Designing a minibinder against archease from Methanolobus

Target archease: MSSEMDIDYEYLEHTADVRFRAYGKSLEQAFENAALAMLNVMVETSSVNNSLSVNIELTSFDLDSLLFEWLSEILFVFEVDELVFGRIEVNKITVDEDNEQCSLEATLYGESIDLSVHVFDTEVKAATYNDMRIENSDAGWMIQATVDT

Starting binder: RIERKLRLFREINEKRWRRLLAKVLKDRKKYADRFIKVIKDDLDDEDIEEAKDLLAGDGDDEAIEKIFEKAFEIYMDKQGEDFKEHLERKEQ

Structure prediction before any mutation:
Amino acid sequence: MSSEMDIDYEYLEHTADVRFRAYGKSLEQAFENAALAMLNVMVETSSVNNSLSVNIELTSFDLDSLLFEWLSEILFVFEVDELVFGRIEVNKITVDEDNEQCSLEATLYGESIDLSVHVFDTEVKAATYNDMRIENSDAGWMIQATVDT
Amino acid sequence: RIERKLRLFREINEKRWRRLLAKVLKDRKKYADRFIKVIKDDLDDEDIEEAKDLLAGDGDDEAIEKIFEKAFEIYMDKQGEDFKEHLERKEQ
């Protein structure tokens, strides 16, 4: 059985930030999984009934800023419209950095927040640019992002 | 240029923040708690109590907007530093 002697260090609670890496075979899938990673900081997305949907259309000046807007828009809808999402579908990402025109079309599936059903854990206050990385390789896409909690 | 990118970054954040302000000005009771949640980390206790009083009563819309703008500028100072650091890291 493991004991406290089995670890060399630990992080203290009360950090303001959570960092994650999300992966996808496509850029769209990586954006989907980044959204799920952030949402799972706050709530177990598998517990959400996907009975309604919201369409999202975003544009920004480069891919990094599109990711920032993507995460920020999800937080806006969650906090302001009191919606929680269990399934994320990014239908299309268009990247035209020469014209500073990157766009995202997505559908979020979920329901109205119900505190008698949904168990919320950690509050996410904002998306950030801290340690943001969007990288493509033979293995697929990787998104690293840090959110303020 | 960094200045141009900062302007674009400010524009995308301001657009989103103003969507919240518009909702608050149309229905203070519904959005007051969410507005306070958004601004509380950026303002001191006196500003937060002022915002709560304005939202609870029939306070002046212009006063609410001033508090919003103060919070937005502080938010942009913080996010702007992270954004500048990001741009510098990418150019290395």

Every structure and every change in binding described here is a computer prediction, not a measurement.

Mutant 1. Y31I/D41E is a poorer predicted binder than the starting design. In the binder's second helix, Y31 packs against the target's V80, which the shorter isoleucine hardly reaches. At binder loop position 41, glutamate keeps the salt bridge that aspartate makes with the target's K125. Weaker cover of the hydrophobic V80 is the likelier cost, though the edits are not tested separately. The starting sequence remains the working design.

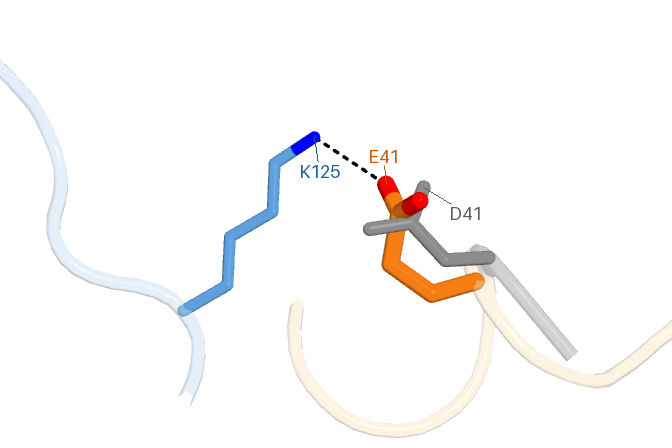
D41E beside the target's K125, with the old side chain in gray, the new one in orange and the target in blue. Each close-up shows one of several predicted models, with close polar atoms joined by dashes; some don't hold up in repeat predictions, and the text doesn't count them.

Mutant 2. With N13Q/E62K, predicted binding is about the same. In the binder's first helix, N13 rests against the target's F68, whereas the longer glutamine hydrogen-bonds to the target's E69. Binder position 62, in the fourth helix, has no lasting contact with either charge. One modest interaction seems to replace another, and neither edit is kept.

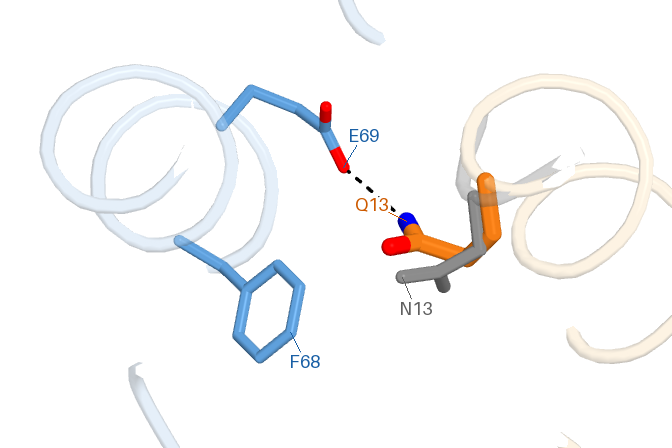
N13Q with the target's F68 and E69.

Mutant 3. K5Y/K90E performs on a par with the working design in silico. The binder's K5, in the first helix, packs on the target's F61 and pairs with D62; tyrosine gives up both for a hydrogen bond to E100. In the binder's fourth helix, K90E turns a salt bridge with the target's D64 into a close approach of two negative charges. That this costs so little suggests neither lysine's salt bridge is essential. The working design stays as it is.

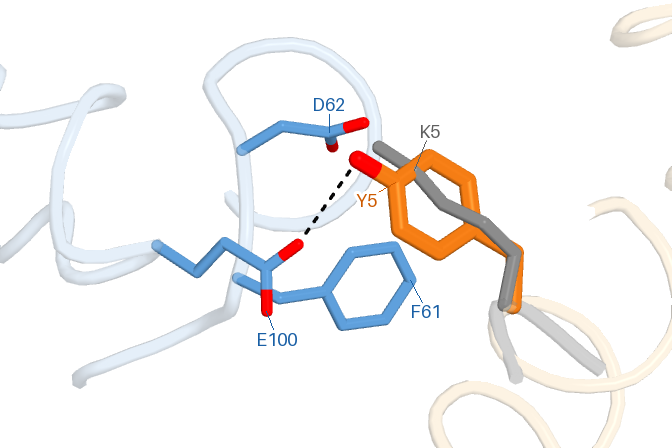
K5Y with the target's F61, D62 and E100.

Mutant 4. V24T/I39T outperforms the working design in silico. These binder positions, in the first and second helices, have no steady contact with the target before or after the change to a more polar side chain. Elsewhere, the binder's N13 slips off the target's F68. The contacts do not explain the gain, and neither threonine can be credited alone. Both are carried forward in the new working design.

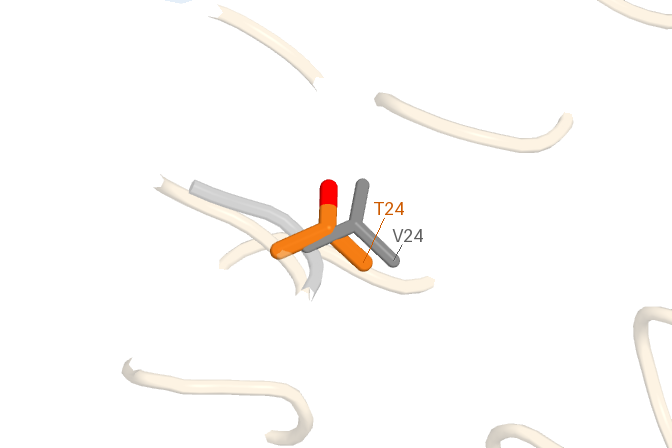
V24T, with no target residue near enough to be drawn.

Mutant 5. R89I/K90F is a far poorer predicted binder. In the binder's fourth helix, R89 only grazes the target's Y129 and D131, and isoleucine makes no steady contact. F90 lies against the target's D64 and M132 but cannot pair with the acid as lysine does. The binder shifts, and its R16 loses the target's E69 and S72. Since mutant 3 tolerates losing the K90 salt bridge, the trouble more plausibly comes from the new hydrophobic side chains or the loss of R89. Both edits are dropped.

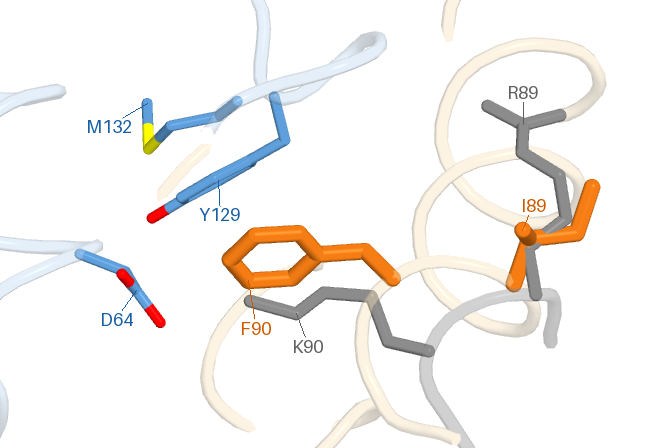
K90F and R89I with the target's D64, Y129 and M132, the old binder overlaid on the new pose.

Mutant 6. L8F/K23F underperforms by a wide margin in silico. Both edits lie in the binder's first helix. F8 keeps leucine's contact with the target's F61 and adds S60, but the neighboring binder residue F9 loses F61, perhaps through crowding. K23 does two jobs, laying its hydrocarbon stem on the target's V80 and offering its charged tip to D81, and phenylalanine can do only the first. The binder's K5 and R16 also lose salt bridges, and the mutant is set aside.

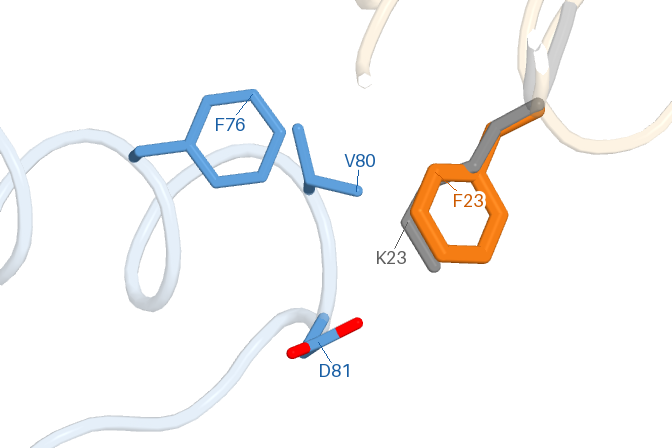
K23F with the target's F76, V80 and D81.

Mutant 7. For R4Y/Y31D, the result is a much poorer predicted binder. Near the start of the binder's first helix, tyrosine still packs on and hydrogen-bonds to the target's E100, but without arginine's charge pairing. D31 loses the target's V80, as does the binder's L20. A short, charged side chain is a poor partner for valine, so uncovering V80 may matter here as in mutant 1, although R4Y could share the blame. Neither edit is retained.

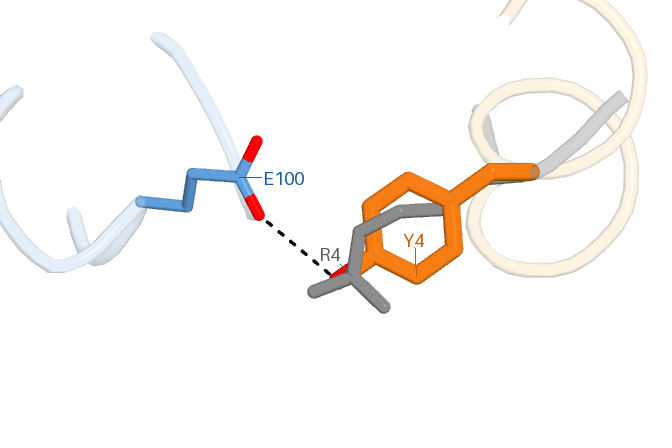
R4Y with the target's E100.

Mutant 8. R16L/Y31G falls far below the working design in silico. In the binder's first helix, R16 spans a stretch of target helix, pairing with E69 and packing on S72 and F76; leucine reaches only S72. Glycine leaves position 31 with no side chain and tends to destabilize a helix. Again both binder positions 20 and 31 lose the target's V80. Either edit could account for the decline, and both are discarded.

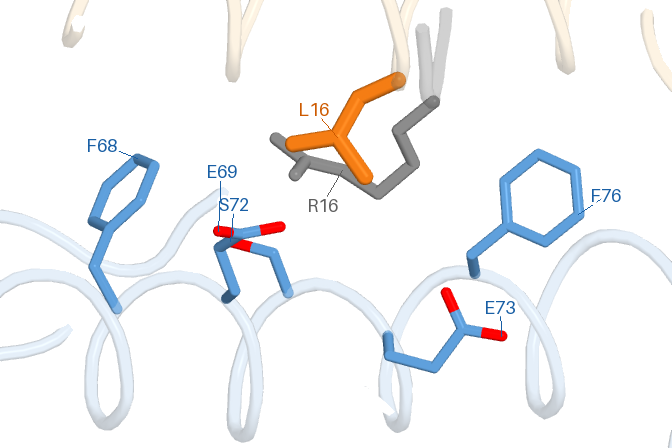
R16L with the target's F68, E69, S72, E73 and F76.

Mutant 9. F9V/D41Y leaves predicted binding essentially unchanged. The binder's F9 touches three aromatic target residues, F61, F68 and Y129. Valine holds F61 and Y129, while the binder's N13 picks up F68. In the binder's loop, Y41 gives up the salt bridge to the target's K125 but still packs on it and adds a hydrogen bond to E123. These substitute contacts may explain the even result. The working design is unchanged.

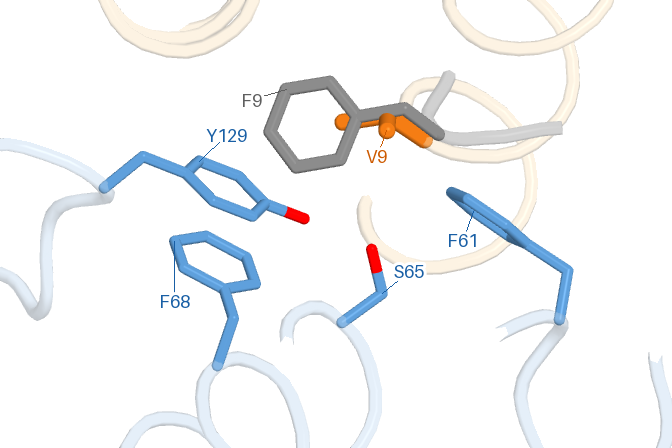
F9V with the target's F61, S65, F68 and Y129.

Mutant 10. I12Y/R19I is a much poorer predicted binder. In the binder's first helix, I12 packs on the target's E69, and tyrosine spreads further onto T59, S60 and F61. I19 keeps arginine's contact with the target's F76 but forfeits the salt bridge to E73. The binder's F9 also loses F61, and its K23 loses D81. Touching more of the target at position 12 apparently does not make up for these losses, and the pair is not kept.

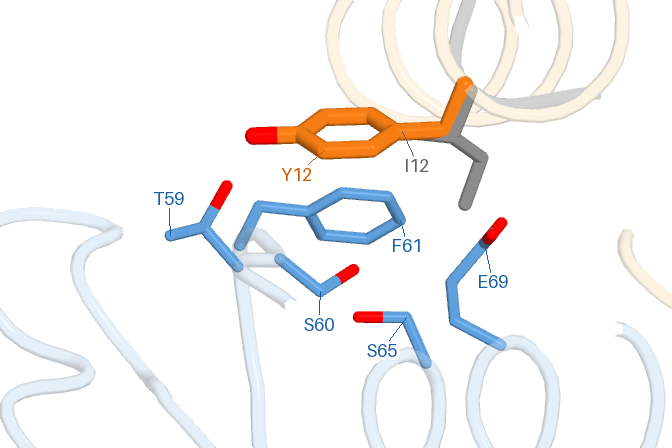
I12Y with the target's T59, S60, F61, S65 and E69.

Mutant 11. In silico, N13F/D82E underperforms heavily. The binder's N13 only brushes the target's F68 and E69, and phenylalanine finds no steady contact despite the aromatic ring nearby. In the binder's fourth helix, D82 packs on the target's N130, which glutamate scarcely touches. The binder shifts, its F9 leaving F61 and its R34 loosening from V80 and E82. The larger side chains may disturb how the helices sit, but the small local changes do not reveal which is responsible. Both are dropped.

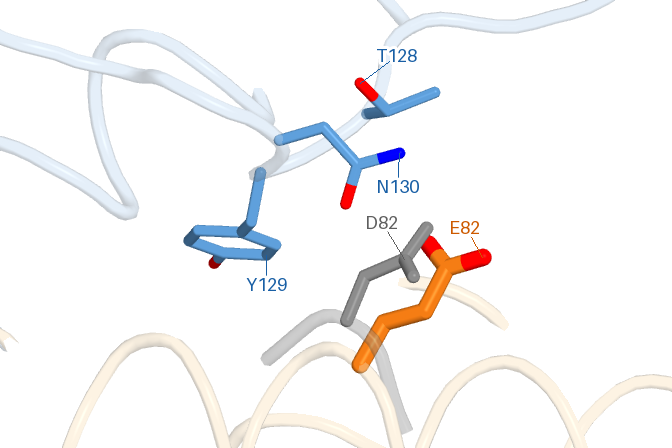
D82E with the target's T128, Y129 and N130.

Mutant 12. R19Y/Y31R gives a far poorer predicted binder, and one that docks differently. Y19 leaves the target's E73 and F76 to pack on V80 and hydrogen-bond to its backbone. R31 leaves V80 for a salt bridge with the target's E82. These contacts look reasonable, but they belong to another pose, which suggests that one or both original residues help hold the binder in register. The working design keeps R19 and Y31.

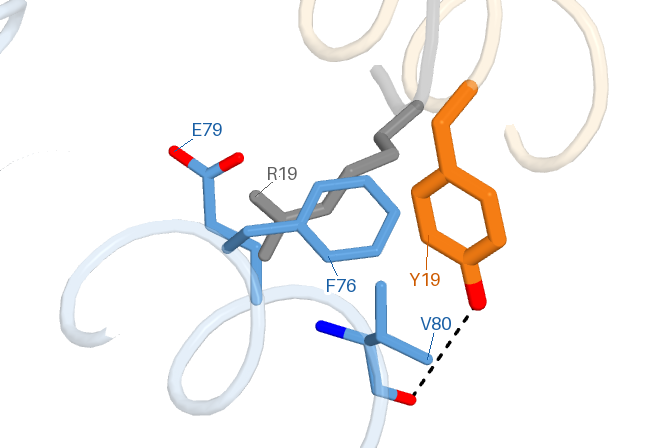
R19Y with the target's F76, E79 and V80, the old binder overlaid on the new pose.

Mutant 13. R19E/Y75V also underperforms greatly in silico. Glutamate at binder position 19 loses both the target's E73 and F76, as might be expected of an acid placed near another acid. In the binder's fourth helix, valine loses Y75's faint contact with the target's F68. The binder's R16 also comes off S72 and F76, and its F9 off F68. All three replacements of R19 break the E73 pairing and fare badly, pointing to this arginine as important, though each comes with a second edit. The mutant is discarded.

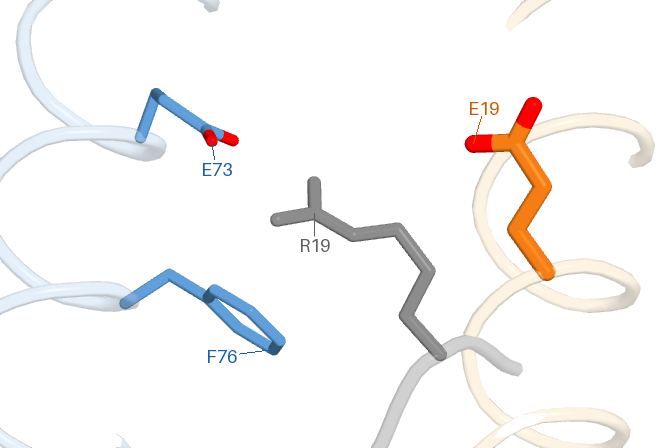
R19E with the target's E73 and F76.

Mutant 14. N13E/I74S is a better predicted binder. The binder's E13 packs on the target's F68, which asparagine barely reaches, plausibly using its extra methylene group. Length cannot be the whole story, since glutamine brings no gain in mutant 2. Position 74, in the binder's fourth helix, has no steady target contact as either residue. Elsewhere, the binder's I12 gains S60 and F61, and its R34 pairs with E79, while its R16 loses the salt bridge to E69. The credit cannot be divided, and both edits join the working design.

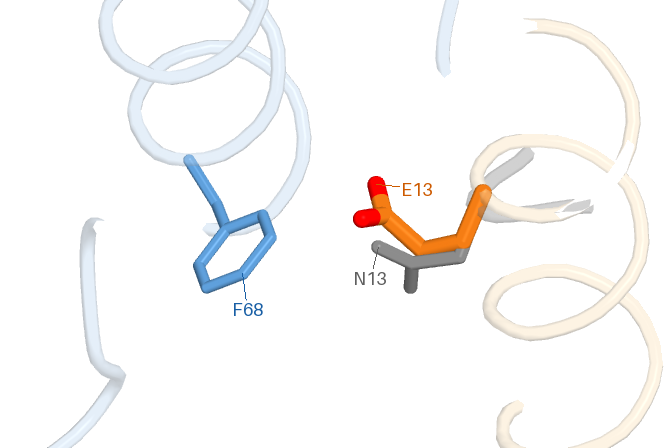
N13E with the target's F68.

Mutant 15. L8R/D41L roughly matches the working design in silico. The binder's R8 still packs on the target's F61 and reaches E100 with a salt bridge and a backbone hydrogen bond. L41 packs on the target's K125 without pairing with its charge, and the binder's R34 loses its bridge to E79. Gains and losses may cancel, and neither edit is adopted.

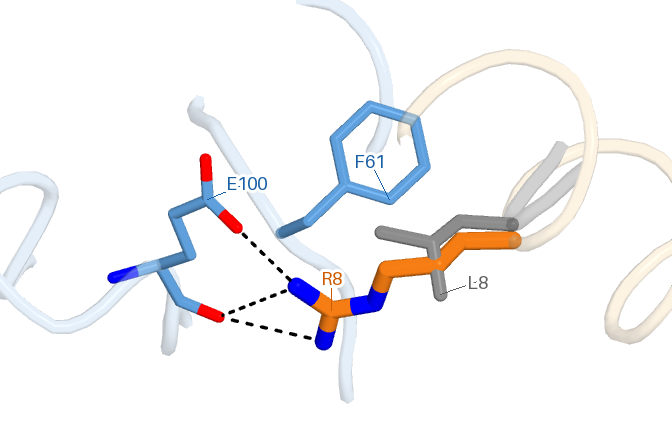
L8R with the target's F61 and E100.

The best design overall is mutant 14, which carries N13E/V24T/I39T/I74S. It is a better predicted binder than the start, and its interface is modelled with confidence.

Final binder: RIERKLRLFREIEEKRWRRLLAKTLKDRKKYADRFIKVTKDDLDDEDIEEAKDLLAGDGDDEAIEKIFEKAFESYMDKQGEDFKEHLERKEQ

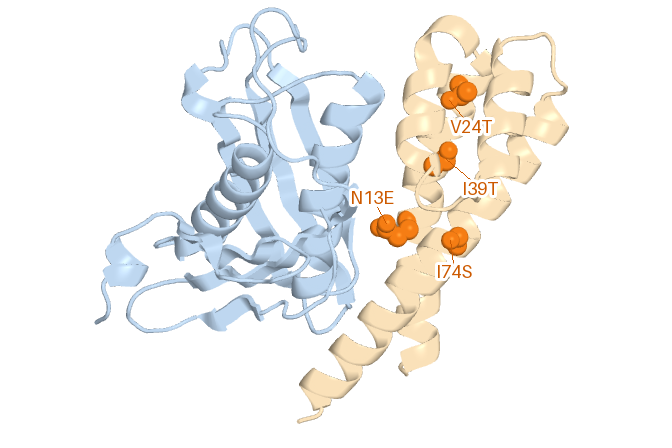
The final complex, with the target in pale blue, the binder in pale orange and the side chains that differ from the start as orange spheres.

The predictions favor a binder that covers two hydrophobic areas of this target and meets the acids around them with long, basic side chains. At the target's F61, F68 and Y129, binder residues L8, F9, I12, E13, Q79, F83 and H86 supply the packing. There is some latitude here, with arginine tolerated at 8 and valine at 9, but mutants with aromatic rings added at 8, 12 or 13 fare badly. At the target's F76 and V80, the predictions favor keeping binder residues R16, R19, L20, K23, Y31 and R34. Tyrosine at 31 and leucine at 20 cover V80, while R19, K23 and R34 combine packing with salt bridges to the target's E73, D81, E79 and E82.

The outlying salt bridges from binder positions 5, 41 and 90 appear more negotiable, and small polar residues at 24, 39 and 74, away from the contact surface, accompany the predicted gains. Because every mutant carries two edits, these single-position preferences remain inferences. The predictions argue most consistently against replacing R19 or Y31, and against trading the interface's arginines and lysines for hydrophobic side chains at 16, 19 or 23.